Engineer: The target is a carboxypeptidase regulatory-like domain-containing protein from Bacteroidota.

Target sequence: MRKMRTLTIILTLATLATFTSCDCVQNVTGTVIDEQTEQPIQNAHVQKENKENDQADTDDKGNFEIMSISGGIFGCPPMTIIVSKEGYESKTLEIDNAQHETIKLQKIE

Starting nanobody, numbered sequentially: QVQLVESGGGLVQVGGSLRLSCVVSGSFSSVTVMGWYRQAPGKRREMVADILSTGYTNYAGSVKGRFTISRDNAKKTSYLQMNNVKPEDTGVYYCRLETTDDYWGQGTQVTVSS

A model of the two together, with the target as the first chain:
Amino acid sequence: MRKMRTLTIILTLATLATFTSCDCVQNVTGTVIDEQTEQPIQNAHVQKENKENDQADTDDKGNFEIMSISGGIFGCPPMTIIVSKEGYESKTLEIDNAQHETIKLQKIE
Amino acid sequence: QVQLVESGGGLVQVGGSLRLSCVVSGSFSSVTVMGWYRQAPGKRREMVADILSTGYTNYAGSVKGRFTISRDNAKKTSYLQMNNVKPEDTGVYYCRLETTDDYWGQGTQVTVSS
Repeated sequence: MRKMRTLTIILTLATLATFTSCDCVQNVTGTVIDEQTEQPIQNAHVQKENKENDQADTDDKGNFEIMSISGGIFGCPPMTIIVSKEGYESKTLEIDNAQHETIKLQKIE
Repeated sequence: QVQLVESGGGLVQVGGSLRLSCVVSGSFSSVTVMGWYRQAPGKRREMVADILSTGYTNYAGSVKGRFTISRDNAKKTSYLQMNNVKPEDTGVYYCRLETTDDYWGQGTQVTVSS
């Protein structure tokens, strides 16, 4: 009984290790708006944390989309993004893969 | 060893068209993003268009409706069709292959003249 449980744990860990080498697609979308006026913010810069070339600028409706390739242990991990615009406080947040987020930026006063 | 070779850059008149190509050599994973980025003097490098290995595309707002990205997975090649070009499209265009790593071409100059 104990030997079979130990062998099962070792086999389970070995299979988990093989999943850590799988690449997956992260694809997130969102809308960036002014928190006070709720108007869309055009030309806000959005980038993946620690992979700055995974980036987008928001369009005239405040919309963006970012694609990235990531490794994942248990499926595709959430993406951490940094949203910035001159005159606004920058915001860092985590977005689950294939989700759309409304992101509100606070004006610097 | 992954290498990217761009071609098709040059001089184009405002309102004209230009097609860029990027051929990738070497071994890499099947799940990739191919992309085109551009950099004008004094500006940061910006994303122009991305295309996933499945064919899903994403564009910068400034090029939507004017530029089209495509890829041929069998030829390991991406293309950027640039139509109705504007002076703002002037810059060095870099192709990108994204796996968990980044691979870049050396860049090709596109100059839009009036």

Analyst: All structures and outcomes here come from a structure prediction model, with no experimental check.

Engineer: What does I51→L + T99→I do, in the nanobody's CDR2 and CDR3?

Analyst: It ranks far lower, so the start remains the baseline. Originally I51 grazes target M67, and T99's backbone hydrogen-bonds to target K51. The variant has no reliable placement on the target, which leaves the cause unclear.

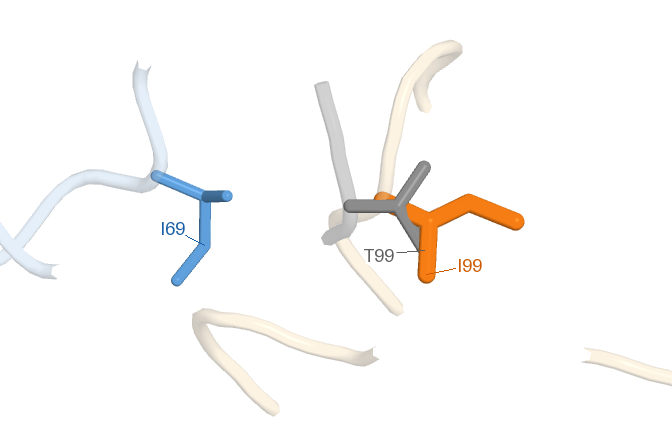
T99→I near target I69, overlaid on the earlier pose, with old side chains gray, new ones orange and target residues blue. The close-ups each come from a single predicted structure, whose polar contacts are dashed; only those that persist from model to model count as bonds in the text.

Engineer: How about T32→N in CDR1 + T100→L in CDR3?

Analyst: That is predicted to strengthen binding and becomes the baseline. Position 100 trades a backbone hydrogen bond to target K51 for packing against target D23, I69 and S70. Binder T99 also loses its bond to K51, while binder V31 settles against target D23 and C24. N32 only brushes I69, as threonine did, so leucine's larger nonpolar surface is the likelier contributor, though the mutations aren't separated.

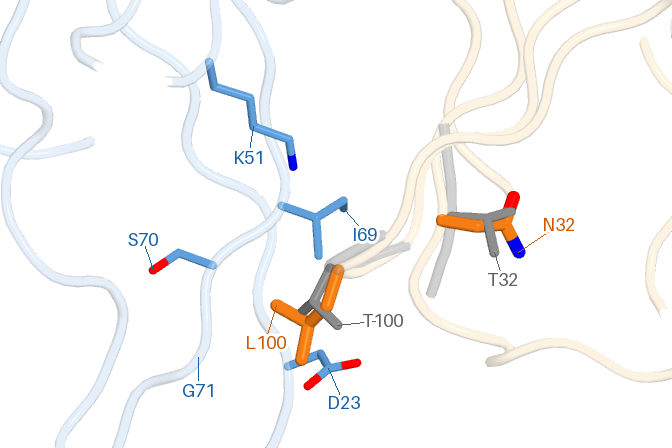
T32→N + T100→L with target D23, K51, I69, S70 and G71.

Engineer: And V33→I in CDR1 + L52→I in CDR2?

Analyst: The pair scores above the baseline and is carried forward. V33 rested against target I69 alone, whereas I33 also reaches M67 and S68. I52 covers target V25 and M67, as leucine did. Isoleucine's extra carbon at 33 plausibly fills out this largely hydrophobic patch, although 52 may contribute too.

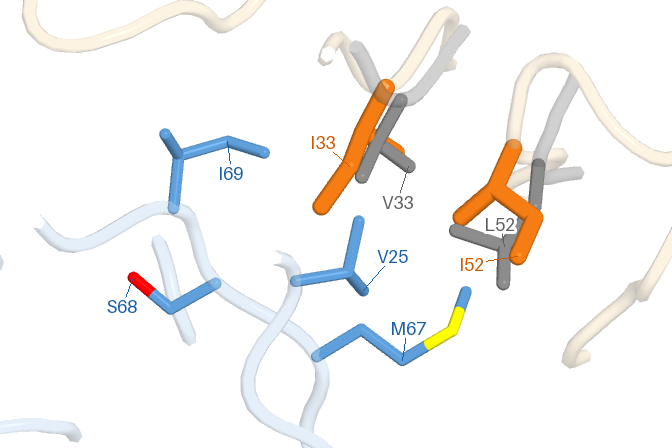
V33→I + L52→I with target V25, M67, S68 and I69.

Engineer: What happens with I51→V + T99→I?

Analyst: It ranks about level, and the baseline stays. V51 still just touches target M67. T99's backbone bond to target K51, present again in this baseline, gives way to light contact with K51 and I69. Since I99 is tolerated here, L51 may have been the trouble in the first step, but that was a different baseline.

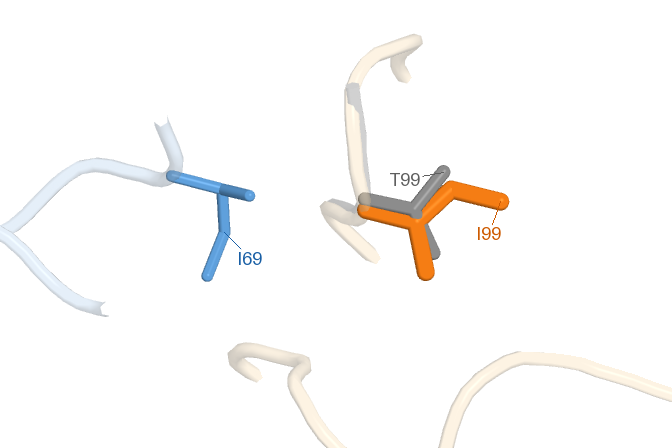
T99→I beside target I69.

Engineer: What about I33→R + E98→Y, in CDR1 and CDR3?

Analyst: This is expected to be a much weaker binder and is dropped. No dependable pose emerges. Baseline E98 forms a salt bridge with target K51, hydrogen-bonds to S68 and to I69's backbone, and packs against them. Tyrosine lacks that charge, while arginine brings a long, charged side chain to I33's hydrophobic patch. Either could be disruptive.

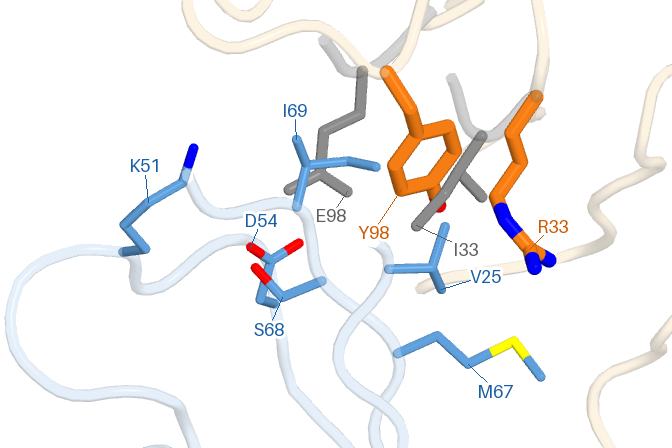
I33→R + E98→Y with target V25, K51, D54, M67, S68 and I69.

Engineer: How does S29→V in CDR1 + T99→V fare?

Analyst: It scores far below the baseline, which stands. The pose shifts: position 29 loses its faint contact with target D23, and V99 skims target T92 instead of bonding to K51. The binder's framework Y37 also stops packing against target N53. Such modest original contacts don't explain so large a drop.

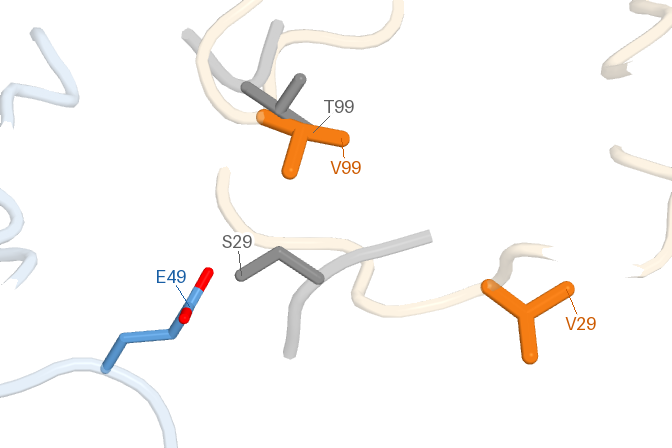
S29→V + T99→V with target E49, the old binder overlaid on the new pose.

Engineer: What comes of I33→N + R96→K, the latter in CDR3?

Analyst: The variant ranks far lower and isn't kept. R96 makes a salt bridge with target D54, lies against N53 and hydrogen-bonds to its backbone. K96 holds no consistent contact, and the nanobody docks differently, with N33 grazing target S90, K91 and T92. Losing hydrophobic packing and arginine's hydrogen bonding together may unseat it.

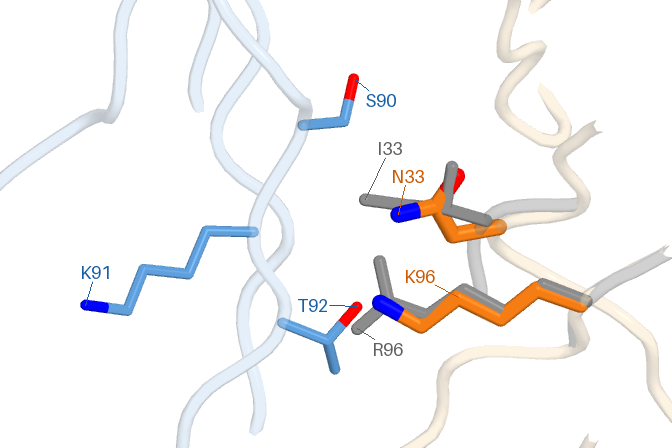
I33→N + R96→K with target S90, K91 and T92, the old binder overlaid on the new pose.

Engineer: Suppose we take I33→V + L100→T, restoring those starting residues?

Analyst: That is predicted to weaken binding, so I33 and L100 stay. V33 retreats to target I69 alone, T100 merely brushes D23 and I69, and binder Y37 loses its packing on target N53. With N32 and I52 still present, this shows that 33 and 100 matter jointly, without dividing the credit.

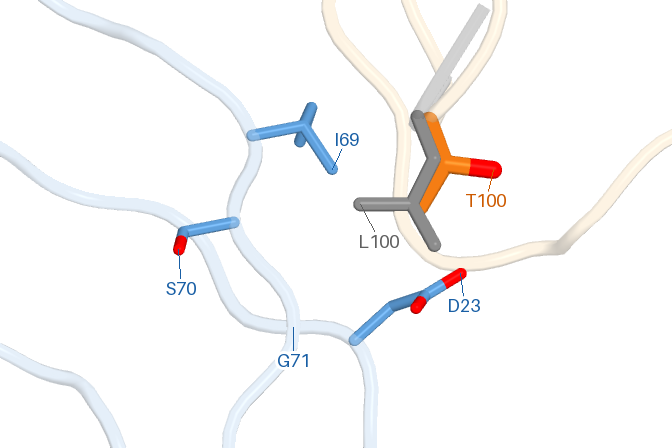
L100→T with target D23, I69, S70 and G71.

Engineer: And Y56→L in CDR2 + E98→K?

Analyst: It scores below the baseline and is set aside. Y56 hydrogen-bonds to target E65 and lies against E65 and M67; leucine, without the ring or hydroxyl, only grazes N27 and M67. E98 sat near the like-charged target D54, and K98 now forms a salt bridge with it and bonds to M67's backbone. But glutamate's links to K51, S68 and I69 disappear, as does binder Y37's packing. The new bonds apparently don't repay the combined losses.

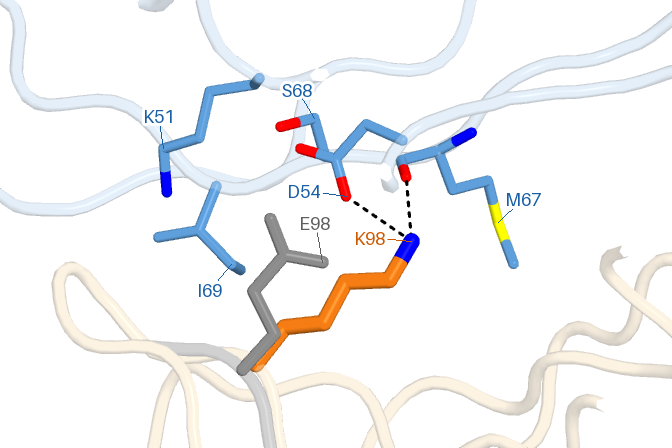
E98→K with target K51, D54, M67, S68 and I69.

Engineer: What does N58→I in CDR2 + R96→G give?

Analyst: A much weaker expected binder, so the baseline holds. The model can't place it with confidence. N58 rests against target E65 and hydrogen-bonds to its backbone, a bond isoleucine's side chain cannot make. Glycine removes the entire side chain that engaged target N53 and D54. Both losses could matter.

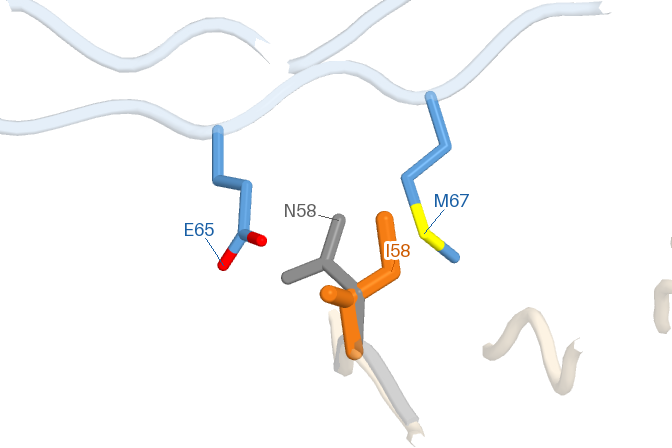
N58→I with target E65 and M67, overlaid on the earlier pose.

Engineer: How about Y56→N + L100→G?

Analyst: It ranks far below the baseline and is discarded. N56 makes only glancing contact with target N27, E65 and M67, losing tyrosine's hydrogen bond. G100 just skims target K51 and I69, and binder Y37 no longer packs against N53. Shrinking both side chains probably leaves too little surface buried.

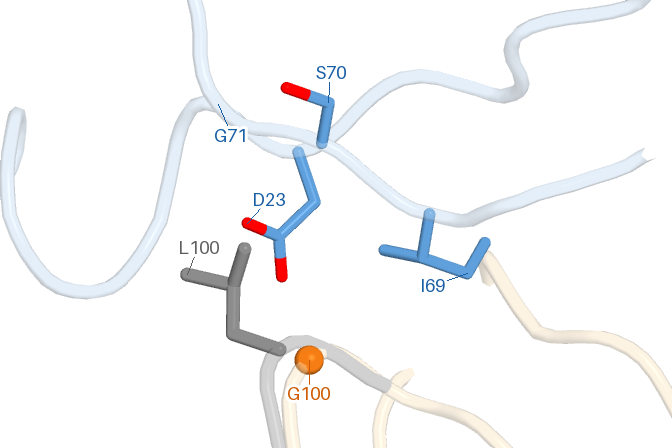
L100→G with target D23, I69, S70 and G71.

Engineer: What is the effect of I33→S + I52→L?

Analyst: It is predicted to weaken binding sharply, and neither is kept. No convincing pose forms. Leucine at 52 packed against target V25 and M67 in earlier designs, so suspicion falls on serine, probably too small and polar to replace I33 against M67, S68 and I69.

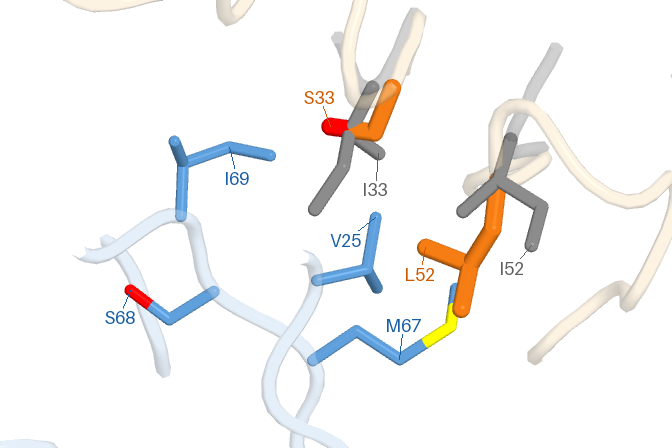
I33→S + I52→L with target V25, M67, S68 and I69, overlaid on the earlier pose.

Engineer: And R96→K + L100→N?

Analyst: This pair scores below the baseline, which stays. K96 keeps the salt bridge to target D54 but loses N53, suggesting that charge covers only part of arginine's role. N100 gains a hydrogen bond to target D23 while giving up leucine's packing. Lysine can evidently still reach D54, so N33 probably contributed to the earlier redocking.

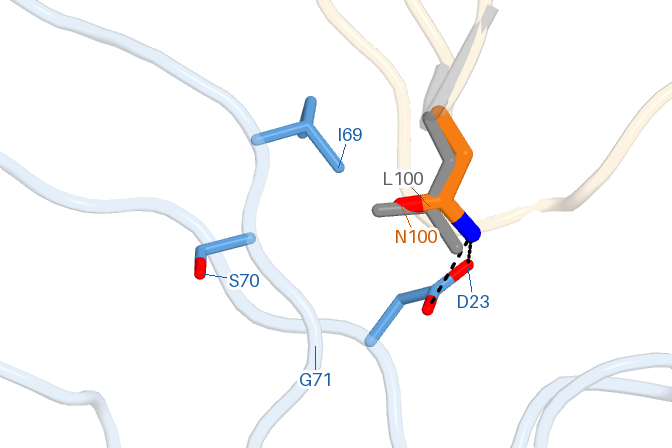
L100→N with target D23, I69, S70 and G71.

Engineer: What about E98→W + D102→P, both in CDR3?

Analyst: They rank far lower and are dropped. W98 packs against target D54, S68 and I69, but lacks glutamate's salt bridge and hydrogen bonds. P102 loses aspartate's slight contact with target K51 and N53, and binder Y37's packing goes too. Bulk seems a poor substitute for polar bonds here, though proline may also distort the loop.

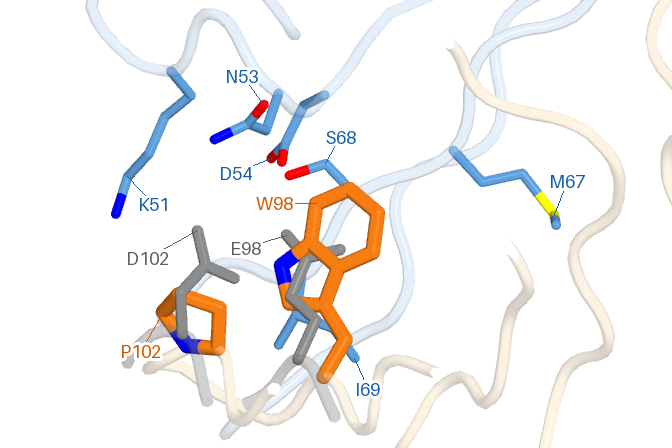
E98→W + D102→P with target K51, N53, D54, M67, S68 and I69.

Engineer: How does N32→L + T99→V compare?

Analyst: It is expected to be a weaker binder, so the baseline is unchanged. L32 stays peripheral, brushing target V25 as well as I69. V99 loses the backbone bond to target K51 and only grazes K51 and I69. I99 did likewise in a variant that ranked level, so these contacts don't settle the cause.

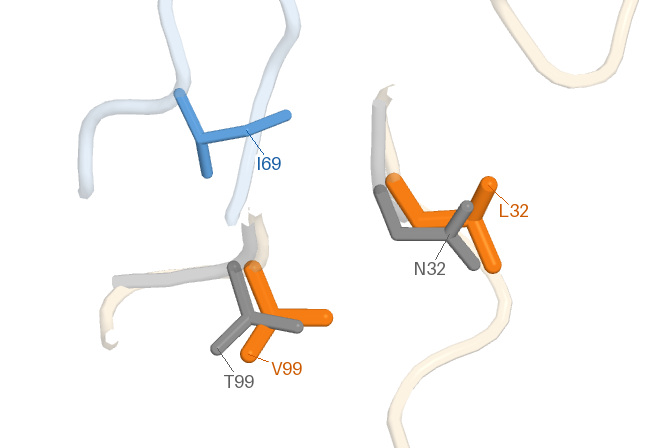
N32→L + T99→V near target I69.

Engineer: And R96→G + T99→I?

Analyst: That scores far below the baseline and isn't kept. The model finds no trustworthy pose. Because I99 was tolerated alongside V51, the likelier cause is removing R96's grip on target N53 and D54, consistent with the other G96 variant.

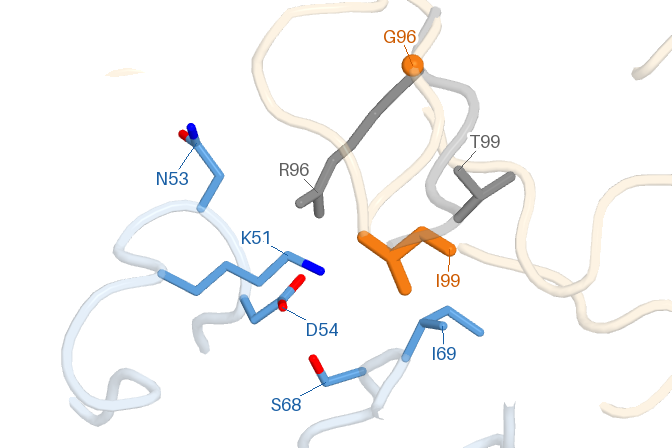
R96→G + T99→I with target K51, N53, D54, S68 and I69, overlaid on the earlier pose.

Engineer: Which design is best overall?

Analyst: The one carrying T32→N + V33→I + L52→I + T100→L. It ranks far above the start, with a confidently predicted interface.

Its sequence: QVQLVESGGGLVQVGGSLRLSCVVSGSFSSVNIMGWYRQAPGKRREMVADIISTGYTNYAGSVKGRFTISRDNAKKTSYLQMNNVKPEDTGVYYCRLETLDDYWGQGTQVTVSS

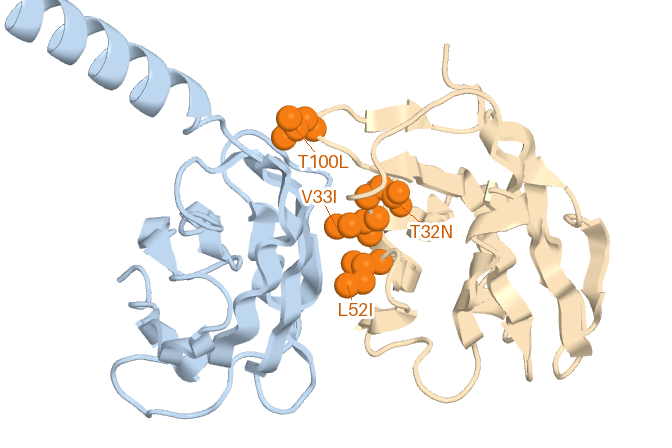
The final complex, target pale blue and binder pale orange, with side chains that differ from the start as orange spheres.

Engineer: So what does this target want from a binder?

Analyst: The predictions favor substantial nonpolar side chains around target V25, M67 and I69: isoleucine at binder 33 and 52, and leucine at 100, which also reaches target D23 and S70.

Beside that packing, they favor specific polar partners. Binder R96 serves target N53 and D54, and E98 serves K51, S68 and I69. Binder Y56 and N58 hydrogen-bond to target E65, with tyrosine's ring also covering M67. The framework contributes too, with Y37 and W104 against target N53 and R44 engaging H45 and D57, though none of these was varied.

The predictions argue against small, polar or charged residues at binder 33, small or polar ones at 100, replacing R96 or E98, and shrinking Y56. Extra hydrophobicity at peripheral positions 29, 32 and 99 shows no benefit. Every step pairs its mutations, so these single-position preferences remain inferences.